# Shaping a minibinder against dihydrofolate reductase

The target was dihydrofolate reductase from Klebsiella aerogenes, the enzyme that reduces dihydrofolate to tetrahydrofolate.

Target sequence: MISLIAALAVDRVIGMENAMPWDLPADLAWFKRNTLNKPVVMGRLTWESIGRPLPGRKNIVISSKPGSDDRVQWVKSVDEAIAACGDAEEIMVIGGGRVYEQFLPKAHKLYLTHIDAEVEGDTHFPDYDPDEWESVFSEFHDADAQNSHSYCFEILERR

Starting minibinder, 71 residues: DEEEEEILSLLTPEEKKLFYSFSPGQQKNFLKTAVKQMKKMKKGGNKDKEELRKFLKKLLKYFYDMIKYML

Backbone model:
Amino acid sequence: MISLIAALAVDRVIGMENAMPWDLPADLAWFKRNTLNKPVVMGRLTWESIGRPLPGRKNIVISSKPGSDDRVQWVKSVDEAIAACGDAEEIMVIGGGRVYEQFLPKAHKLYLTHIDAEVEGDTHFPDYDPDEWESVFSEFHDADAQNSHSYCFEILERR
Amino acid sequence: DEEEEEILSLLTPEEKKLFYSFSPGQQKNFLKTAVKQMKKMKKGGNKDKEELRKFLKKLLKYFYDMIKYML
């Protein structure tokens, strides 16, 4: 099963390929909780943004250029990324925007964090058809001393 | 490089220590993002170093939190 996990600002703006100046440790904990012990698939720019392998998860990086780090598995296509995951029950696609676009047609589950932040960005999460997806989990949180914005965790499953 | 030195000059000694604890790729991403923001502010006529410094503090925390909460 292929799943996408993303944090979205207003208008589905994503910034995984560039650092976003918000302070949401709760979202990072949500990310870890939902990716731990699963293979994670990312593009090269998202790999560079993270800067090191995510422990406890098989790291797969899609790039047309030669790999630059032996600690992760480098592949050149969506199909190679899927093959590299073997018989894993759930494959977690963690970004960025082009990788989300390539995987969305194959995905059955979305883990979304909706952040009440207005940021300028030219990279958006794909515009998914709401009639094709059912919200099966939703959990709203106000901003607090540790989290600079309000946010909502949502899980959607393809109908 | 001169722009990167300007960015680093705005960090306190403690903040520099944190910056140098990041991986080389994270250091590069930090500086690239910071220089881009500095140029955007100067192009828009905003030369307030305090606003840039606030941005840099948020950026440091972003990478620190990635280490603390994603690992």
């Amino acid at each position: 099963m292929i799943s996408l996990i993303a944090a979205l600002a207003v208008d589905r703006v994503i910034g995984m390929e560039n650092a976003m100046p918000w302070d949401l440790p709760a979202d990072l904990a949500w990310f870890k909780r939902n990716t731990l012990n699963k293979p994670v698939v990312m593009g090269r720019l998202t790999w560079e943004s993270i800067g090191r392998p995510l422990p406890g998860r098989k790291n797969i990086v899609i790039s047309s250029k030669p790999g630059s780090d032996d600690r992760v598995q480098w592949v050149k296509s969506v199909d190679e990324a899927i093959a590299a995951c073997g018989d894993a029950e759930e494959i977690m696609v963690i970004g960025g925007g082009r990788v989300y676009e390539q995987f969305l047609p194959k995905a059955h589950k979305l883990y979304l964090t909706h952040i009440d932040a207005e940021v300028e960005g030219d990279t958006h999460f794909p515009d998914y058809d709401p009639d094709e997806w059912e919200s099966v989990f939703s959990e709203f949180h106000d901003a607090d001393a540790q989290n600079s914005h309000s946010y909502c965790f949502e899980i959607l499953e393809r109908r | 490089d001169e722009e990167e030195e300007e960015i680093l000059s705005l960090l306190t000694p403690e903040e520099k220590k944190l910056f140098y604890s990041f991986s080389p790729g994270q250091q590069k991403n930090f500086l690239k993002t910071a220089v881009k923001q500095m140029k955007k502010m100067k192009k828009g006529g905003n030369k307030d170093k305090e606003e840039l410094r606030k941005f840099l503090k948020k950026l440091l925390k972003y990478f620190y939190d990635m280490i603390k909460y994603m690992l």

The site on the target took in the loop from Glu17 to Asp23, a helix bearing Leu28 and Phe31, much of the stretch from Glu48 to Arg57, and Arg71. It offered a mixture of hydrophobic and charged side chains.

All structures and binding effects here, however plausible, were computed rather than measured. Each round made swaps in the best binder so far, the incumbent, and was judged against it. The first incumbent was the starting design, which the model could not place reliably on the target.

## Round 1: D65H and L71E

With D65H and L71E, predicted binding stayed about the same. The binder lost an acid in helix 4 and gained one in place of its terminal leucine. Neither version had a dependable pose, so no contact could be assigned to either position, and the swaps were dropped.

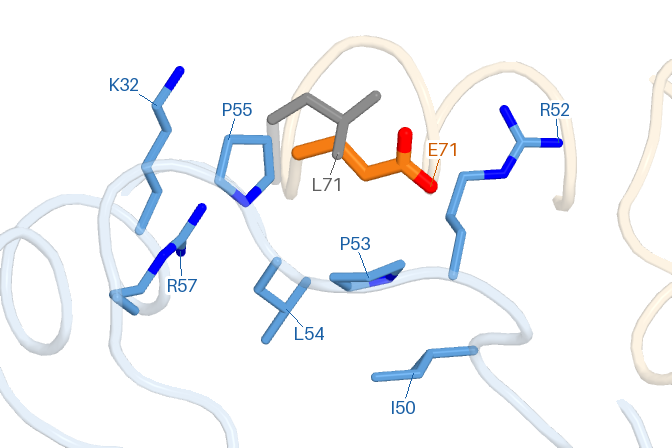
L71E is shown with the old side chain in gray, the new one in orange, and target residues including Arg52, Pro55 and Arg57 in blue. Each close-up shows one of several predicted models, with close polar atoms joined by dashes; the text follows the consensus of the predictions, so the two can differ.

## Round 2: M66K and M70L

The pair M66K and M70L made the design less likely to bind, by the model, and was discarded. Two methionines in binder helix 4 became a charged lysine and a branched leucine. Losing hydrophobic character at position 66 may have hurt, but the binder's placement remained uncertain and neither swap was tested alone.

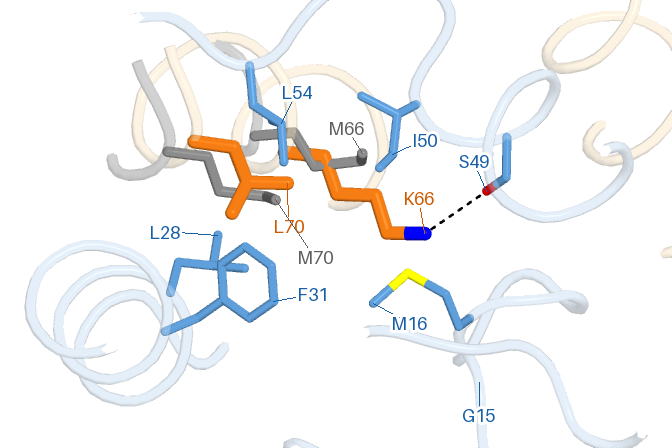
M70L and M66K appear with target residues including Leu28, Phe31 and Ile50.

## Round 3: N29A and M70W

Swapping in N29A and M70W left predicted binding essentially unchanged. An amide in binder helix 3 shrank to a methyl group, while helix 4 gained a bulky indole. The binder still found no settled position on the target, and the incumbent stood.

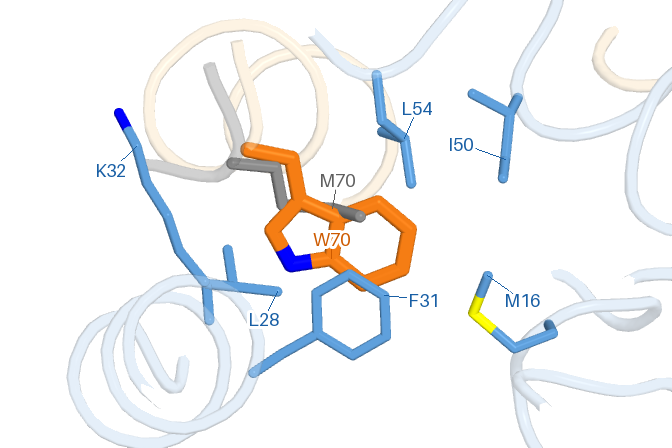
M70W is drawn among target residues including Leu28, Phe31 and Leu54.

## Round 4: K61Y and M66I

After K61Y and M66I, the design was about as likely to bind as before, by the model. Binder helix 4 traded a positive charge for an aromatic ring and a flexible methionine for a stiffer isoleucine. This more hydrophobic helix produced no reliable pose, and neither swap was kept.

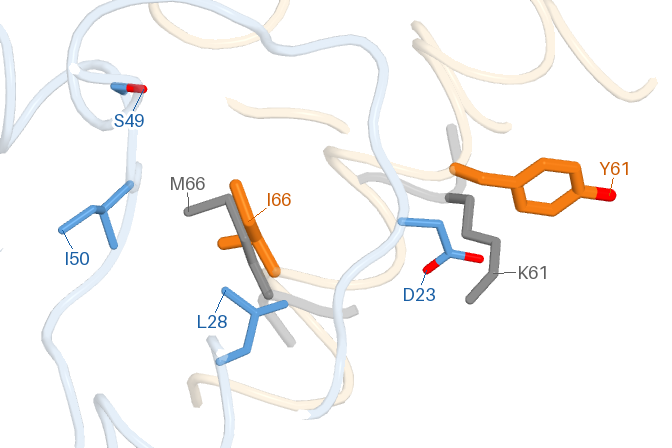
M66I and K61Y are shown with target Asp23, Leu28, Ser49 and Ile50.

## Round 5: Y62F and M70Y

Y62F and M70Y weakened predicted binding and were set aside. Within binder helix 4, position 62 lost its hydroxyl and position 70 gained a rigid ring with a polar tip. Without a trustworthy pose on either side, contacts could not explain the loss.

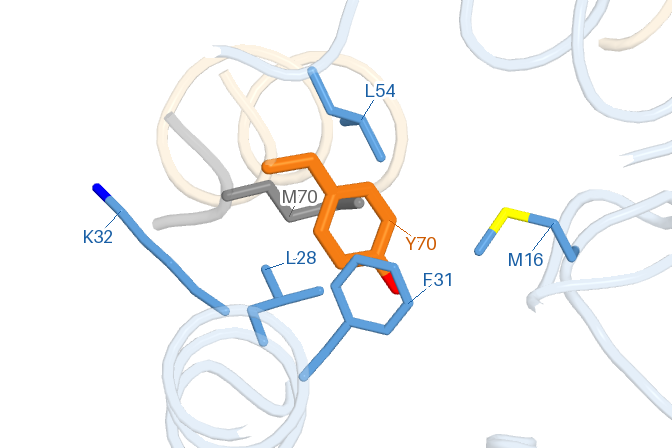
M70Y appears with target residues including Met16, Leu28 and Phe31.

## Round 6: D1S and G44S

The swaps D1S and G44S made no appreciable difference to predicted binding. Serine replaced both the binder's N-terminal acid and a flexible glycine in helix 3. How the binder met the target stayed unresolved, and the starting design remained the incumbent.

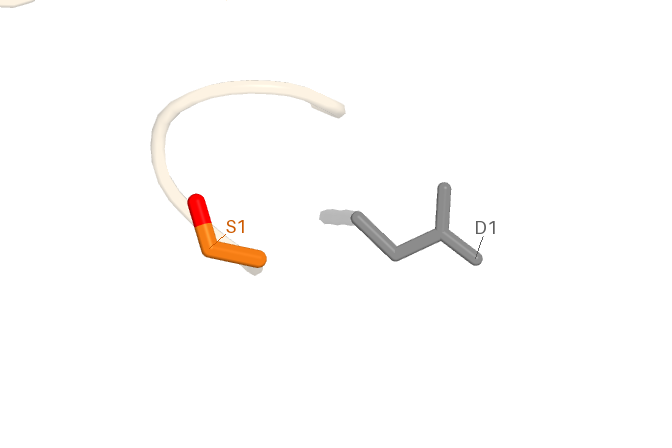
D1S is shown with no target residue close enough to be drawn.

## Round 7: T33Y and M70F

With T33Y and M70F, predicted binding held roughly level. Binder helices 3 and 4 each gained an aromatic ring. Such rings can bury considerable surface when they meet a matching hollow, but no convincing placement emerged, and the pair was not retained.

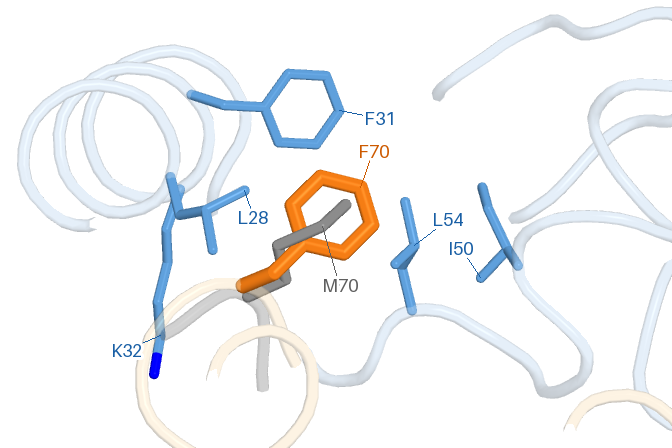
M70F is drawn with target residues including Leu28, Phe31 and Ile50.

## Round 8: Q26N and M70W

Combining Q26N with M70W gave weaker predicted binding, so the incumbent stayed. The same tryptophan had been part of a neutral pair in round 3. The difference therefore lay in binder helix 3, either in shortening Gln26 or in going without N29A, and the uncertain poses could not distinguish the two.

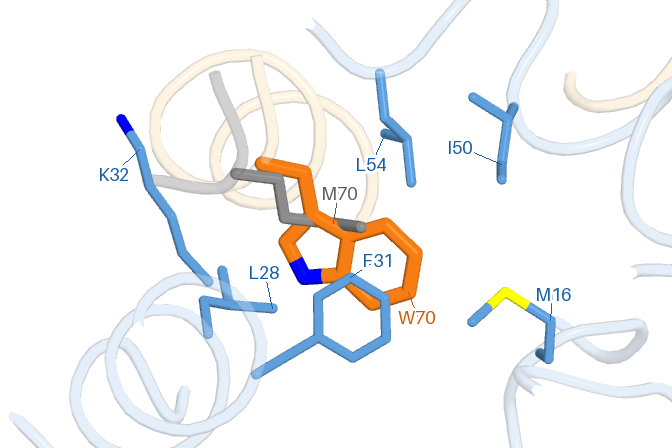
M70W appears with target residues including Phe31, Lys32 and Leu54.

## Round 9: Y62T and L71Q

Y62T and L71Q left the design less likely to bind, by the model, and were rejected. The binder exchanged a helix 4 aromatic for threonine, a poorer helix former, and its terminal leucine for a polar amide. Lost hydrophobic surface was a possible cause, though there was no firm pose to check this against.

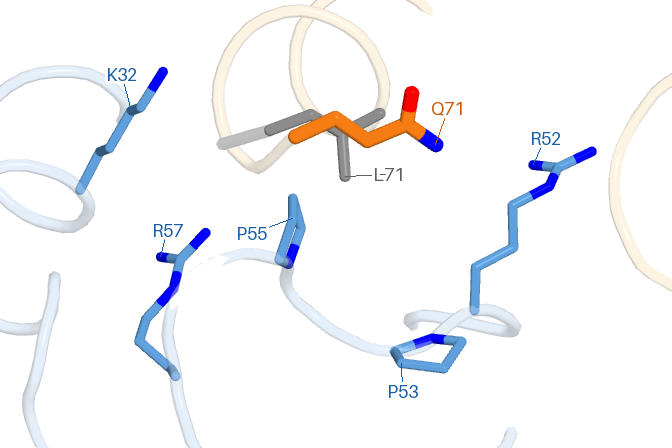
L71Q is shown with target residues including Arg52, Pro53 and Pro55.

## Round 10: T33Y and L71Q

When T33Y accompanied L71Q, predicted binding was weaker, and neither was kept. The tyrosine in binder helix 3 had appeared in a neutral pair in round 7, whereas both pairs containing the terminal glutamine lost ground. That cast suspicion on L71Q without isolating it, and the pose was still undetermined.

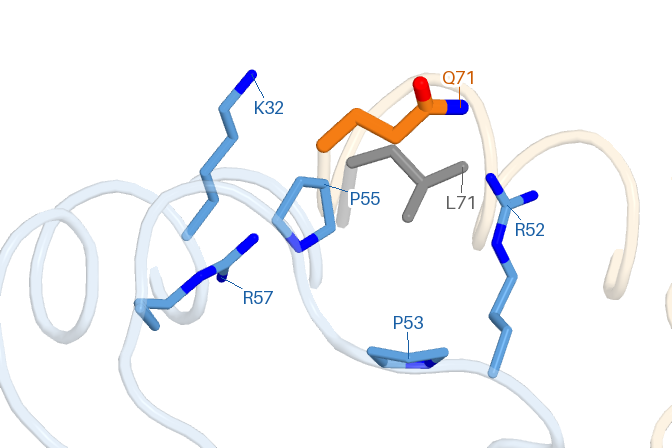
L71Q is drawn with target residues including Lys32, Pro55 and Arg57.

## Round 11: D65Y and L71E

The design carrying D65Y and L71E was less likely to bind, by the model, and the incumbent held. It differed from the round 1 variant only at binder position 65, so tyrosine appeared less suitable there than histidine, at least alongside Glu71. No credible pose showed why.

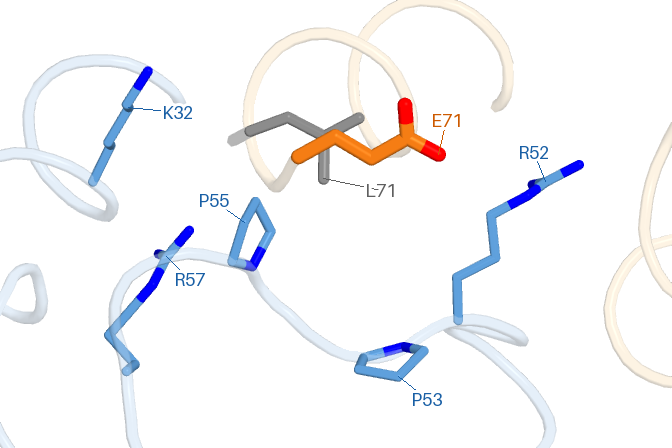
L71E appears with target residues including Lys32, Arg52 and Arg57.

## Round 12: S23E and K58R

S23E and K58R made predicted binding far stronger, and this design became the incumbent. For the first time the binder took up a well-defined position. Its new Glu23, in a loop, lay against target Arg52 and formed salt bridges with target Arg52 and Arg71. Its Arg58, in helix 4, only grazed target Ala19, Met20 and Pro21.

Glutamate offered a reach and a negative charge that serine lacked, well suited to neighbouring arginines. The contacts suggested that this pairing anchored the binder, although the two swaps came together and the gain belonged to both as a pair.

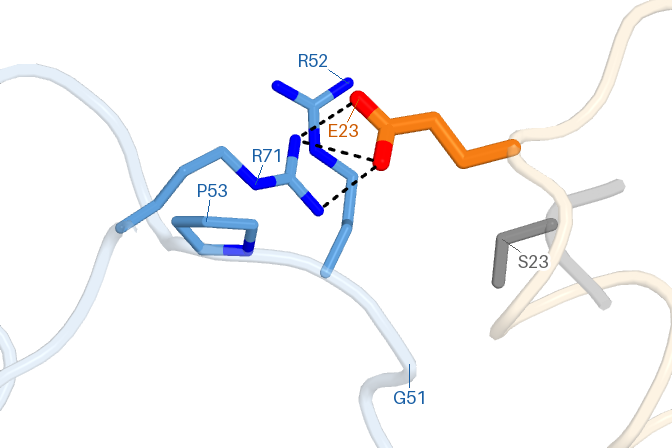
S23E is shown with target Gly51, Arg52, Pro53 and Arg71.

## Round 13: Y64E and D65L

With Y64E and D65L, the modelled interface improved, and both helix 4 swaps were carried forward. Binder Asp65 had sat close to target Asp23, putting like charges together. Leucine packed against that same aspartate, plausibly relieving the repulsion while preserving contact. Binder position 64 had no consistent target contact before or after, though an indirect contribution remained possible.

Elsewhere, binder Lys32 gained a salt bridge to target Glu48, binder Arg58 settled against target Pro21, and binder Tyr62 made a hydrogen bond to the backbone of target Ser49.

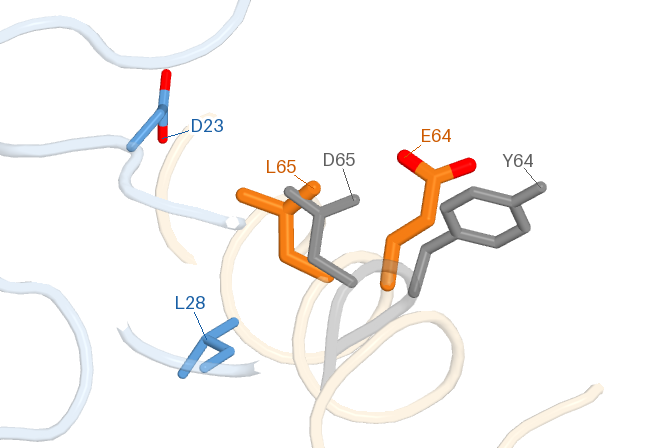
D65L and Y64E are drawn with target Asp23 and Leu28.

## Round 14: M66I and M70F

M66I and M70F caused the modelled interface to deteriorate sharply, and both were discarded. In the incumbent's helix 4, Met66 rested on target Ile50, while Met70 lay against target Leu28, Phe31 and Ile50 and hydrogen-bonded through its backbone to target Arg57. After the swaps, the binder could no longer be placed with confidence.

Both replacements were hydrophobic, so shape was the likelier problem: methionine can bend into spaces that exclude a branched chain or a rigid ring. Either swap could have been responsible. Each had appeared in a neutral pair, in rounds 4 and 7, but there had then been no defined interface to lose.

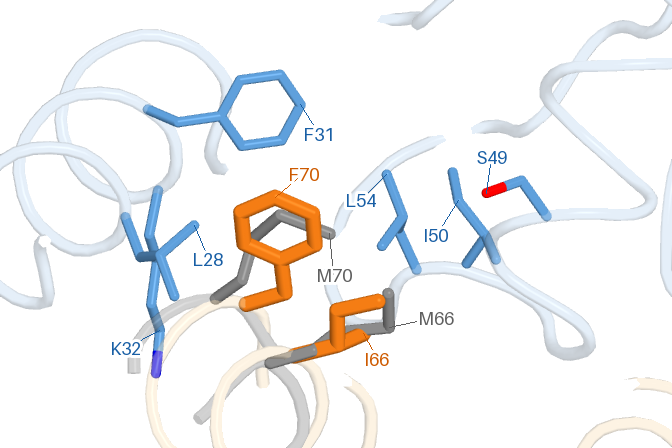
M70F and M66I appear with target residues including Leu28, Phe31 and Ile50.

## Round 15: N29A and L71F

After N29A and L71F, the design was slightly more likely to bind, by the model, and took over as incumbent. The binder's terminal Leu71 had contacted target Arg52 and Pro55. Phenylalanine kept those contacts and the backbone hydrogen bond to target Arg57, and also reached target Ile50, Pro53 and Leu54. Its broad ring seemed suited to this largely nonpolar patch.

There were losses too. In helix 3, binder Asn29 had hydrogen-bonded to target Asn18 and the backbone of target Glu48, whereas alanine simply rested on target Ser49. Binder Tyr62 lost its bond to that serine's backbone, and binder Met66 and Met70 lost their packing against target Ile50. These trades may explain why the gain was small.

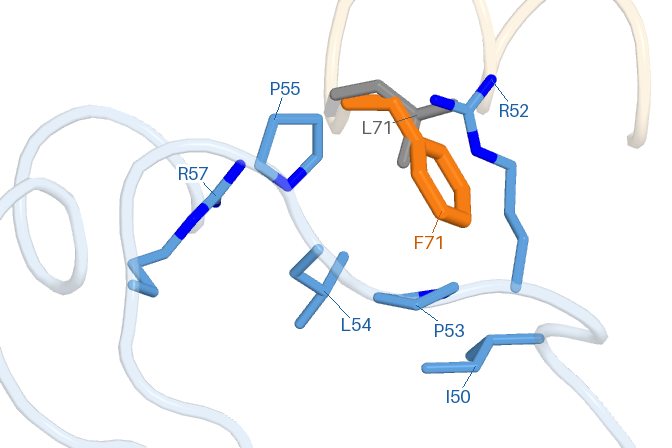
L71F is shown with target Ile50, Arg52, Pro53, Leu54, Pro55 and Arg57.

## Round 16: K17A and T33I

The modelled interface deteriorated with K17A and T33I, which were not kept. Binder position 17, in helix 2, made no lasting target contact in either form. In helix 3, binder Thr33 had packed against target Asn18, while isoleucine merely brushed target Met16.

New contacts appeared from binder Lys36 to target Glu17, binder Lys40 to target Asn18, and binder Tyr62 to target Met16, but they did not rescue the design. The contacts gave no clear account of which swap hurt.

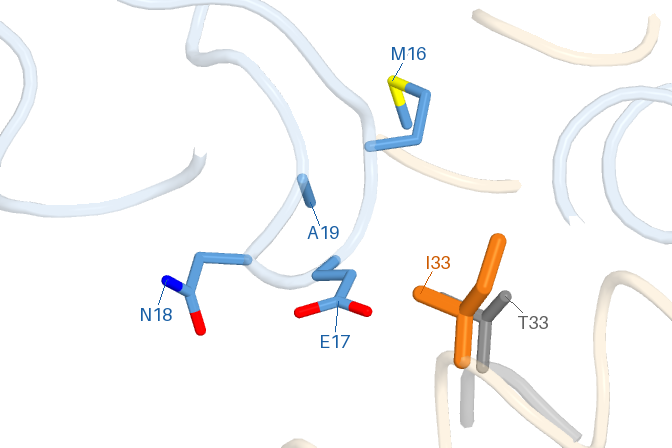
T33I is drawn with target Met16, Glu17, Asn18 and Ala19.

## Round 17: T33I and F63I

Pairing T33I with F63I left predicted binding about where it was, and the incumbent remained. Binder position 33 again gave up its packing on target Asn18, this time for a glancing touch on target Ala19. In helix 4, binder Phe63 had only skimmed target Ser49, and isoleucine made no regular contact.

Binder Lys36 gained a hydrogen bond to target Asn18, while binder Phe71 lost its packing against target Ile50 and Pro53. The level outcome cautioned against blaming round 16 on T33I alone.

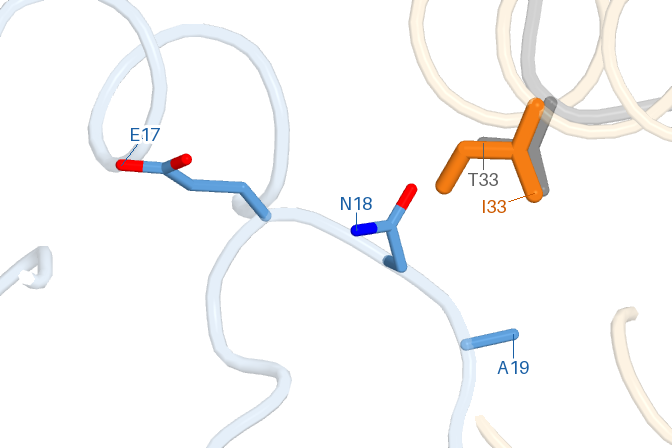
T33I appears with target Glu17, Asn18 and Ala19.

## Round 18: K39R and E51K

With K39R and E51K, the modelled interface neither improved nor deteriorated appreciably, and the swaps were dropped. One preserved a positive charge in binder helix 3, and the other reversed a charge in helix 4. Neither position engaged the target steadily before or after, which probably explained the indifference.

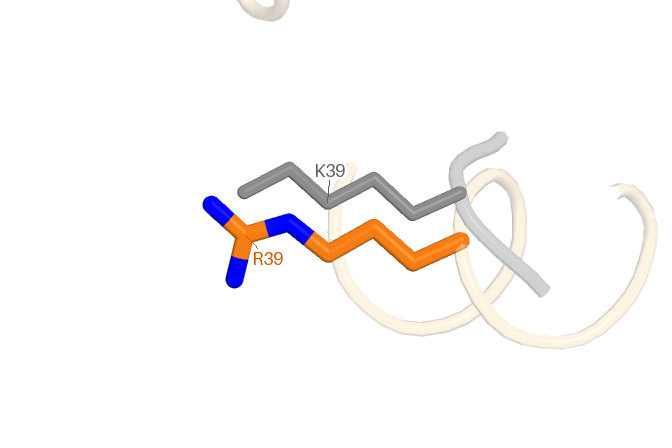
K39R is shown without target residues, none being near enough to draw.

## Round 19: E50K and Y62R

E50K and Y62R, both in binder helix 4, produced little change in predicted binding, so the incumbent was retained. Binder position 50 had no stable target contact with either side chain, nor did the incumbent's Tyr62. Arg62, however, hydrogen-bonded to the backbones of target Glu17, Met20 and Trp22 and packed against target Asn18 and Trp22. Binder Thr33 also gained a hydrogen bond to target Asn18, and binder Met66 met target Glu17.

The added contacts did not explain the flat result. Perhaps the cost of stripping water from arginine and the target loop offset the new bonds.

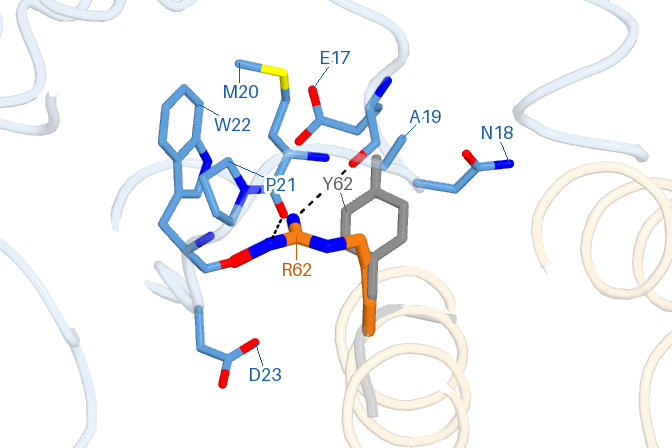
Y62R is drawn with the target loop from Glu17 to Asp23.

## The resulting design

The best design was the incumbent from round 15, carrying S23E, N29A, K58R, Y64E, D65L and L71F. Its predicted binding was far stronger than that of the start, and its interface was modelled with confidence.

Final sequence: DEEEEEILSLLTPEEKKLFYSFEPGQQKAFLKTAVKQMKKMKKGGNKDKEELRKFLKRLLKYFELMIKYMF

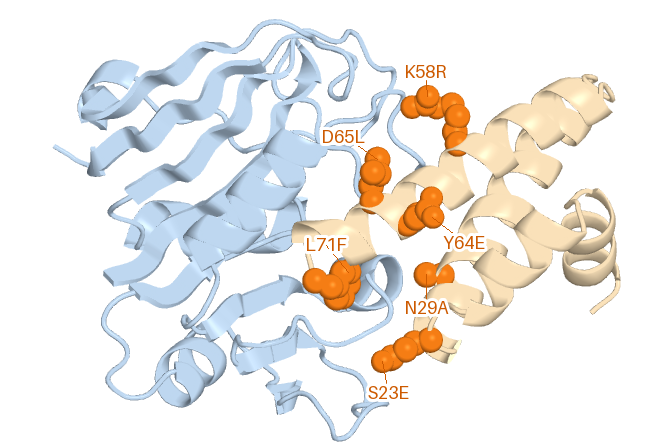
The final complex is shown with the target in pale blue, the binder in pale orange, and side chains that differ from the start as orange spheres.

## What this target wanted from a binder

The predictions favored matched charges. An acid at binder position 23 paired with target Arg52 and Arg71, and binder Lys32 paired with target Glu48. Target Asp23 formed salt bridges with binder Arg58 and Lys61 and lay against an uncharged leucine at binder position 65. Binder Arg58 also rested on target Pro21 and hydrogen-bonded to the backbone of target Trp22.

They also favored a hydrophobic binder C-terminus: Tyr69 against target Pro25 and Leu28, a flexible Met70 against target Leu28 and Phe31, and an aromatic Phe71 across target Ile50 and Arg52 to Pro55. The backbone of the binder's last two residues bonded to target Arg57. Supporting contacts came from binder Gln26 on target Gly51 and Arg52, the small binder Ala29 and Thr33 on target Ser49 and Asn18 respectively, and the hydrophobic binder Phe55 and Leu59 on target Ala19.

Because swaps always came in pairs, preferences at single positions remained inferences. Within that limit, the predictions argued against an acid beside target Asp23, against replacing binder Met66 and Met70 together with stiffer side chains, and more tentatively against a polar side chain at binder position 71. Extra contacts alone were not enough: the favored designs matched the site in both charge and shape.